User: A loop glutamine in the X8 domain-containing protein of Lupinus angustifolius meets three side chains of this nanobody.

Target: MGSCNSSSWCIAKYLANDTELKNNILYVCDFLDDCKLIQPGGSCFIPDTLINHASVVMNEYYAKKGRNTWNCYFSGSGLITQSDPSYGSCKYA

Starting nanobody: QVQLQESGGGLVQPGGSLRLSCAASGSISSLLWVGWYRQPPGKQREWVATIYRTGGTKYADSVKGRFAISRDNAKNTVYLQMNDLKPEDTAVYYCNAYSLDGSSWGQGTQVTVSS

Predicted structure:
């Protein structure tokens, strides 16, 4: 009963390089027209790292598109997990 | 890393208007976002408004309907039009821009709403 309304999440692979992470952020923020979660004061801004910011927005995209496996592909940089990656104030959709 | 300079602050009566400008040292069309924040006296900095690269805008509830964020890519400038100003809008206003090469803050411009 205590689980979120989602059964899986999309995060960036640990070994994704900076170029992949930057491209993922750019693509998703343009698509969503909303990246407040990773902006200063956003609930997911800290830690201020590419991998954290990319993971958050990749999951926003994944959740919005219906959580299909292909929605987490991101040119091979995405990883689907059943472990809730949320932390502190940062709640993954 | 883009450099930002705010201008347009000042003293205004309640109900008045001001337009803040955030001039960038480089092209703003490549920035993922430009946002306005404010720090009221004795309080922490709080988010006000954001404009995204796509032109989409978002506003804090406290300013919706009174403030409008816009940009002019040719002038590399983002604006915050502030209408129907209230004493609680008194703050130092900062702009913040983000690119994939890092984020930048301006130095701030003081807005004082006082009778």

How should I read the site?

Model: That glutamine, the target's Gln39, lies near a helix and several aspartates. Numbering is sequential along each chain, not by an antibody scheme. All structures and binding outcomes here are computed, not measured.

User: Binder Leu32 packs against target Ile25 and Leu26, while binder Tyr98 grazes target Leu50 and His53. What is the expected effect of L32A with Y98F?

Model: They are expected to enhance binding, giving our working design. Ala32 keeps Leu26, and Phe98 contacts target Lys22, Ile25 and Leu50. Dropping the hydroxyl probably suits this greasy patch, though either substitution could contribute.

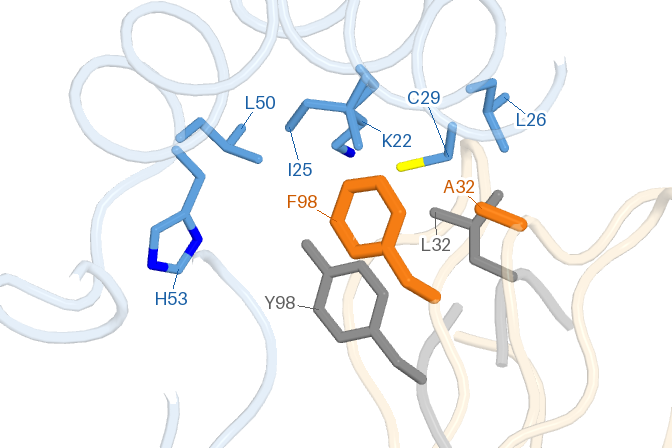
Y98F and L32A near target Ile25, Leu26 and Leu50, with old side chains gray, new ones orange and target residues blue. Dashes in these pictures mark polar contacts in a single prediction; the description keeps to bonds found in a majority of the models.

User: Binder Thr50 and Tyr52 hydrogen-bond to target Gln39, and Tyr52 also covers Asp33 through Cys35. What happens with T50P and Y52L?

Model: Predicted binding gets much weaker. Pro50 merely rests against Gln39, and Leu52 reaches only Asp33. Neither side chain can hydrogen-bond, a likely cost.

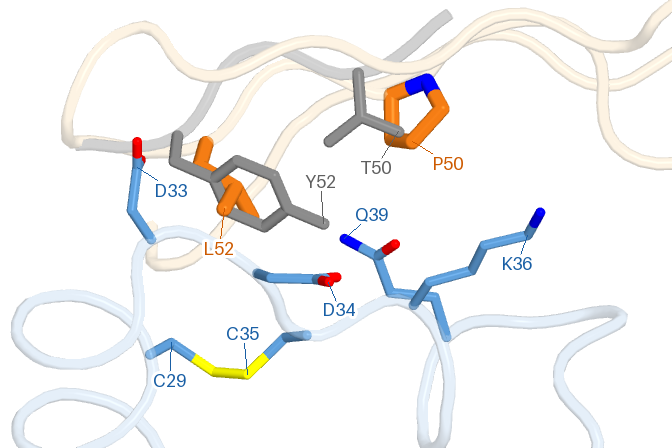
Y52L and T50P near target Asp33 and Gln39.

User: Binder Phe98 sits on that greasy patch, and Leu100 on target Lys22, Asn23 and Leu26. What's the verdict on F98L with L100V?

Model: Unfavorable: weaker predicted binding. Leu98 keeps only Ile25, and Val100 only Lys22, without the former backbone hydrogen bond. The smaller side chains seem to cover too little.

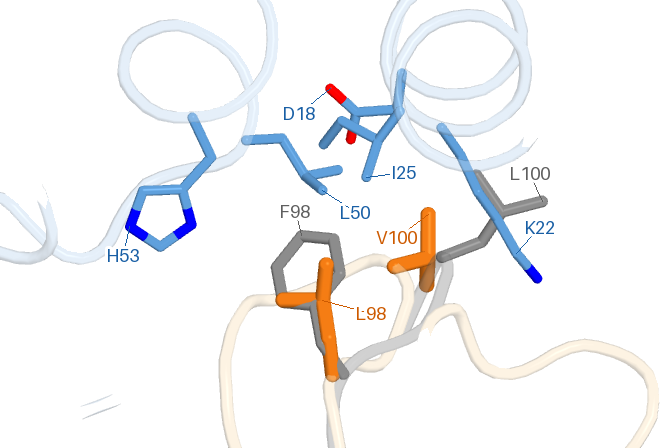
L100V and F98L near target Lys22 and Ile25, with the old binder overlaid on the new pose.

User: Take the binder's Thr50, bonded to target Gln39, and Phe98 again. Is T50P with F98Y a stronger binder, a weaker one, or no change?

Model: A weaker binder, by prediction. Pro50 hardly reaches Gln39, and Tyr98 retains only target Ile25. Either loss could matter.

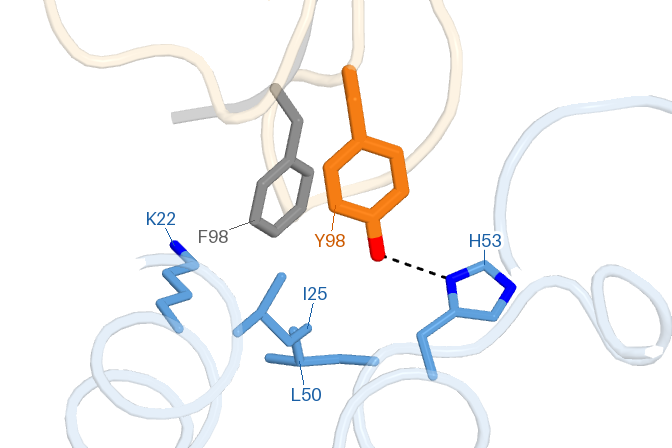
F98Y near target Lys22, Ile25 and Leu50.

User: Binder Thr54 contacts target Asp30 and hydrogen-bonds to Asp33, which binder Gly56 skims. What should T54R with G56S do?

Model: They are expected to strengthen binding, and both join the working design. Arg54 hydrogen-bonds to the backbone of target Asp30 and Phe31, while Ser56 packs against Asp33. A long, positive side chain plausibly suits this acidic helix end.

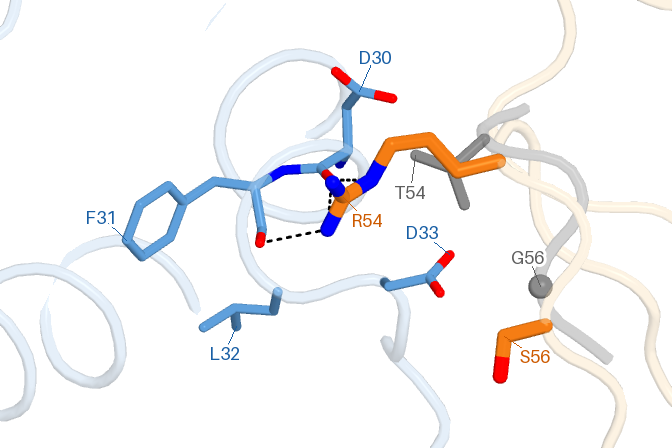
T54R and G56S near target Asp30, Phe31 and Asp33.

User: Binder Asn96 brushes target Pro40, and Phe98 now covers Ile25, Leu26 and Leu50. What if we go with N96R and F98L?

Model: Modelled binding drops sharply. Arg96 forms a salt bridge with target Asp48, but Leu98 loses Leu26 and Leu50. Binder Trp33 also leaves target Cys35 and Ile38, and binder Tyr37 loses its bond to Pro40. The new charge pair apparently cannot compensate.

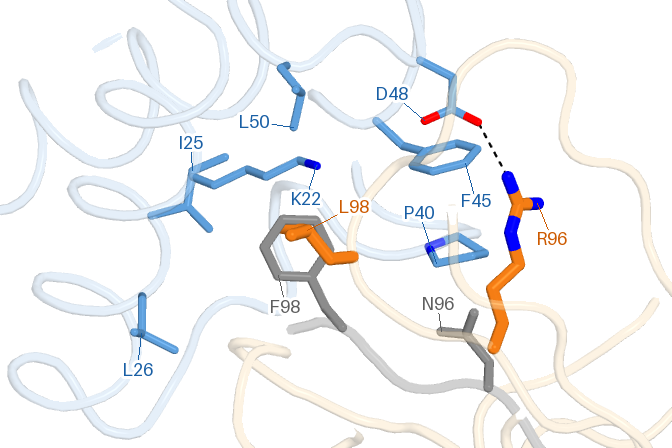
F98L and N96R near target Ile25, Pro40 and Asp48.

User: Binder Arg54 holds the target backbone at Asp30 and Phe31, and Phe98 the greasy patch. Your verdict on R54K with F98Y?

Model: Unfavorable, with binding predicted to weaken. Lys54 gains a salt bridge to Asp30 but loses Phe31, while Tyr98 loses target Leu50. Tyrosine recurs in weaker mutants, so lysine may not be responsible.

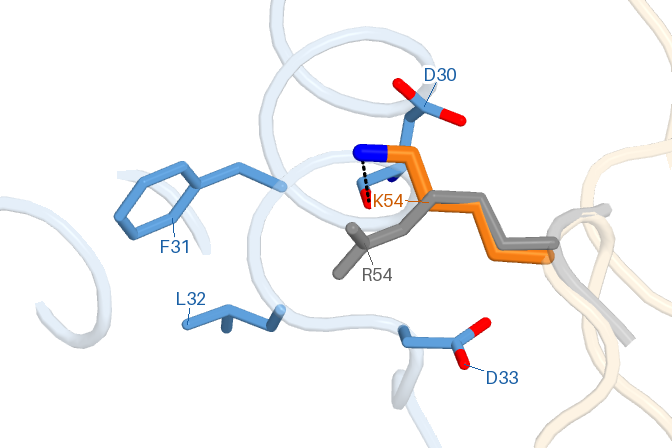
R54K near target Asp30, Phe31 and Asp33.

User: Binder Tyr52 hydrogen-bonds to target Asp34, Cys35, Lys36 and Gln39, and Phe98 still spans its patch. Which bin for Y52S with F98L?

Model: Much weaker binder, as modelled. Ser52 bonds only to target Asp33, Leu98 touches only Ile25, and binder Thr50 lets go of Gln39. Serine's hydroxyl probably lacks the reach that the ring provides.

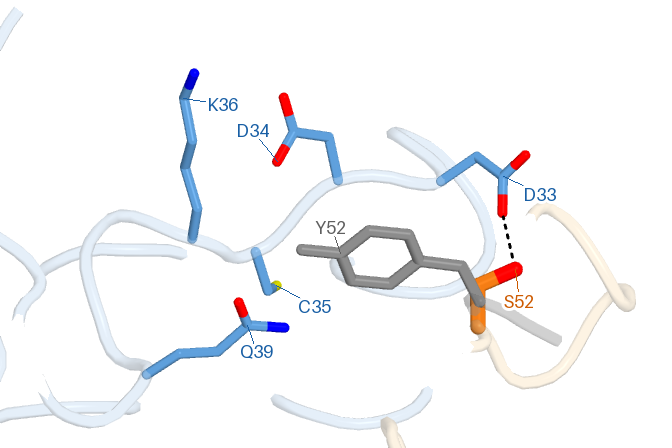
Y52S near target Asp33, Cys35 and Gln39.

User: Binder Arg53 forms a salt bridge with target Asp30, whose backbone Arg54 holds. What is expected of R53L with R54G?

Model: They are expected to diminish binding. Leu53 simply leans on Asp30, and Gly54 offers a backbone bond to target Asp33. Removing two positive charges beside these acids is the likely cause.

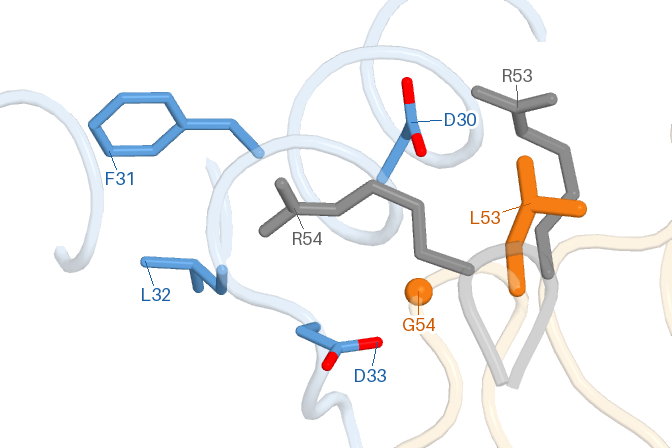
R54G and R53L near target Asp30 and Asp33.

User: Binder Gly102 scarcely meets target Lys22, while Phe98 packs on Ile25, Leu26 and Leu50. What happens with F98Y and G102S?

Model: Predicted binding falls steeply. Tyr98 keeps only Ile25, Ser102 finds no lasting contact, and binder Arg54 loses target Phe31 and Asp33. The binder's CDR3 loop may need glycine's flexibility.

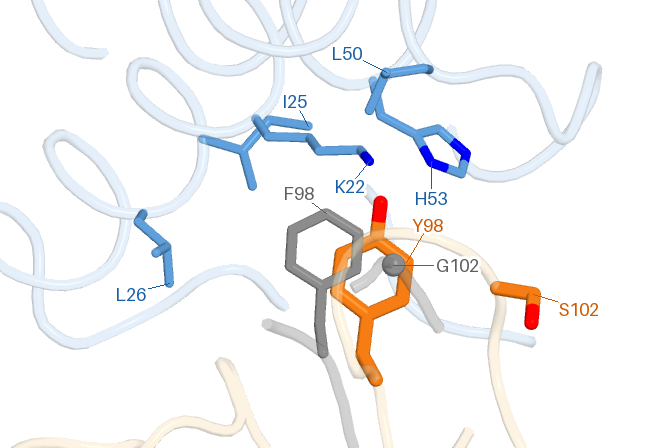
F98Y and G102S near target Lys22, Ile25 and Leu26.

User: Binder Leu100 contacts target Lys22, Asn23 and Leu26, with Gly102 nearby. What's the verdict on L100I with G102S?

Model: Strongly unfavorable: far weaker computed binding. Ile100 only grazes Lys22, and Ser102 again has no stable partner. A shifted loop could explain it.

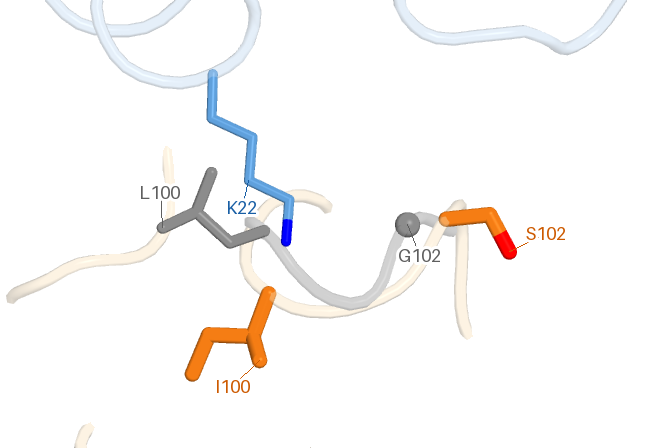
L100I and G102S near target Lys22, with the old binder overlaid on the new pose.

User: Binder Leu31 and Ser103 have no steady target contacts. Where would you sort L31F with S103L?

Model: Stronger binder, by prediction, so this becomes the working design. Leu103 packs against target Phe45, while the binder's Phe31 just brushes target Leu26. The added hydrophobic contact at Phe45 is the likelier reason, though neither substitution appears alone.

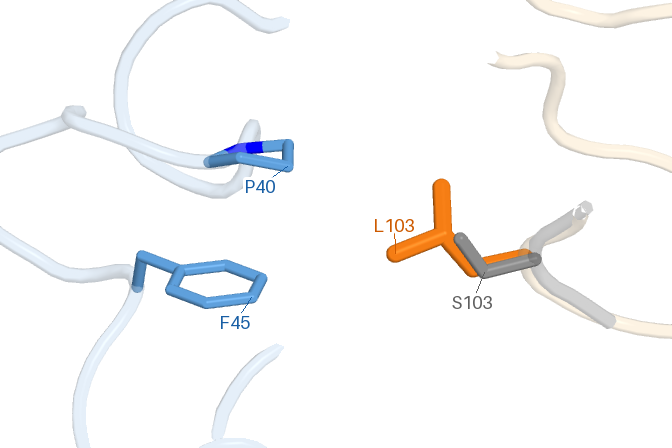
S103L near target Pro40 and Phe45.

User: Binder Leu100 still holds target Lys22, Asn23 and Leu26, and Asp101 skims Lys22. What effect should L100I with D101F have?

Model: They are expected to have essentially none, and the working design stays. Ile100 keeps only Leu26, and Phe101 hardly touches Lys22. Isoleucine is tolerated here, which casts suspicion on G102S in the earlier pairing.

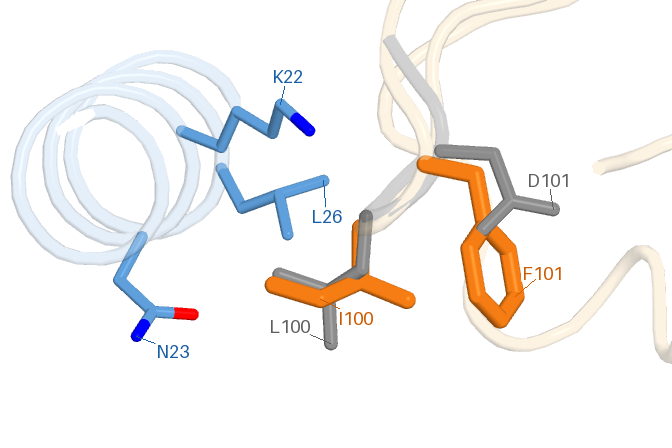
L100I and D101F near target Lys22, Asn23 and Leu26.

User: Binder Ser30 brushes target Leu26, as Gly102 does Lys22. What happens if we choose S30Y and G102L?

Model: Predicted binding gets far weaker. Both contacts remain marginal, and binder Lys58 even gains a salt bridge to target Asp34. The contacts don't explain the loss, but loop strain without glycine might.

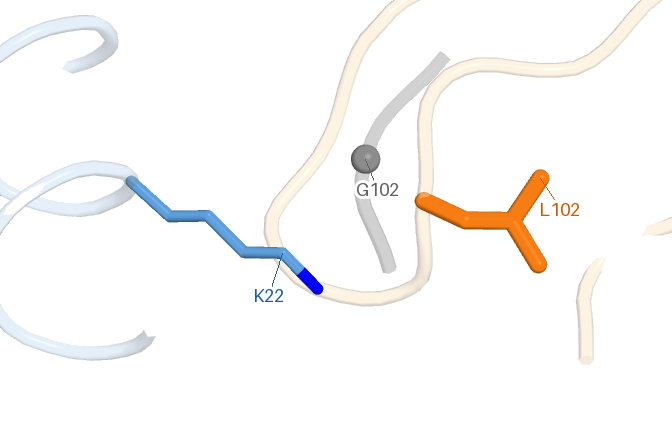
G102L near target Lys22.

User: Binder Arg54 bonds to target Asp30 and Phe31, and Leu103 rests on Phe45. The verdict on R54H with L103M?

Model: Indifferent: no real predicted change, so neither is kept. His54 hydrogen-bonds to target Asp30 and Asp33, and Met103 covers Pro40 and Phe45, while binder Leu100 loses some packing. Similar chemistry may suffice at both positions, or gains may offset losses.

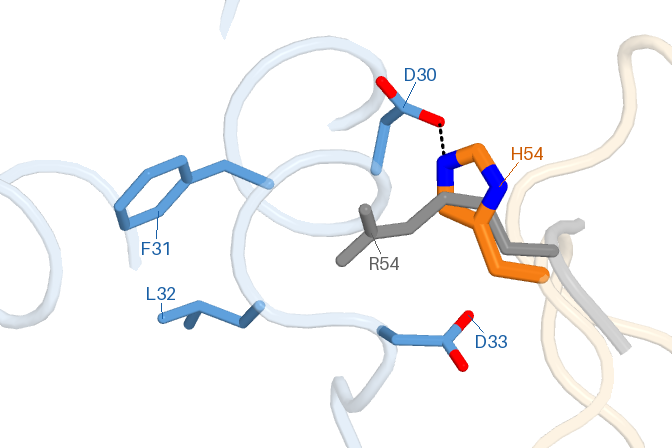
R54H near target Asp30, Phe31 and Asp33.

User: Binder Tyr52 lies across target Asp33 through Cys35 and Gln39, and Phe98 across Lys22, Ile25, Leu26 and Leu50. Which bin for Y52N with F98R?

Model: Far weaker binder, the predictions say. Asn52 barely reaches Asp33, and Arg98 trades its packing for a hydrogen bond to target His53. Losing both rings probably leaves these surfaces poorly covered.

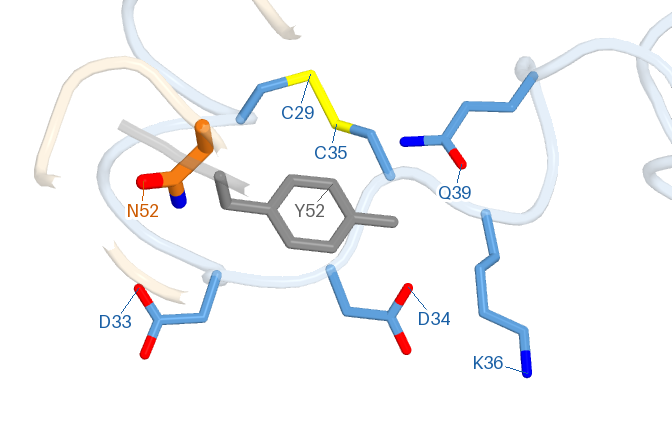
Y52N near target Asp33, Cys35 and Gln39.

User: Binder Gly102 grazes target Lys22, and Leu103 packs against Phe45. What is the expected effect of G102N with L103I?

Model: They are expected to diminish binding greatly. Asn102 makes no lasting contact, and Ile103 only skims target Phe45 and Asp48. Both loop shape and packing may suffer.

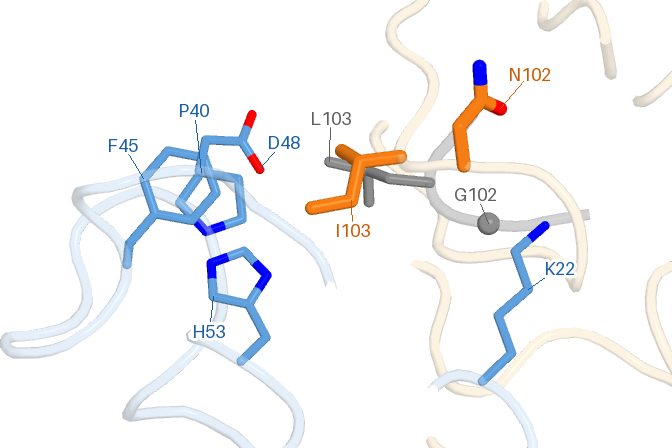
L103I and G102N near target Lys22, Phe45 and Asp48.

User: Which design comes out best overall?

Model: The one carrying L31F, L32A, T54R, G56S, Y98F and S103L. It is predicted to bind far better than the start, with a confidently modelled interface.

Final nanobody: QVQLQESGGGLVQPGGSLRLSCAASGSISSFAWVGWYRQPPGKQREWVATIYRRGSTKYADSVKGRFAISRDNAKNTVYLQMNDLKPEDTAVYYCNAFSLDGLSWGQGTQVTVSS

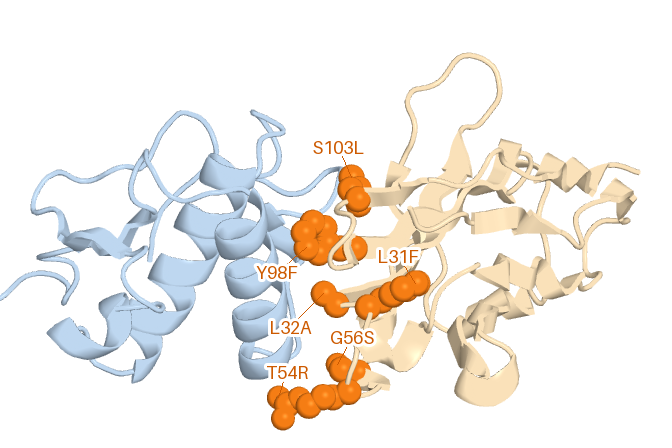
The final complex, with the target pale blue, the binder pale orange and side chains that differ from the start as orange spheres.

User: So what does this target want from a binder?

Model: Substitutions come in pairs, so individual roles are inferences. The predictions favor binder Tyr52, supported by Thr50 and Trp33, around target Cys35 and Gln39. They favor Phe98 on the target's Ile25, Leu26 and Leu50, with a sizeable aliphatic residue beside it at binder position 100. The target's acidic Asp30 and Asp33 suit hydrogen-bond donors, preferably positive ones such as binder Arg53 and Arg54. Target Phe45 suits leucine or methionine at binder position 103.

The predictions disfavor shrinking binder Tyr52, putting proline at 50, or swapping Phe98 for tyrosine, leucine or arginine. They also favor leaving binder Gly102 alone: it hardly touches the target, yet every mutant replacing it is predicted to bind far more weakly.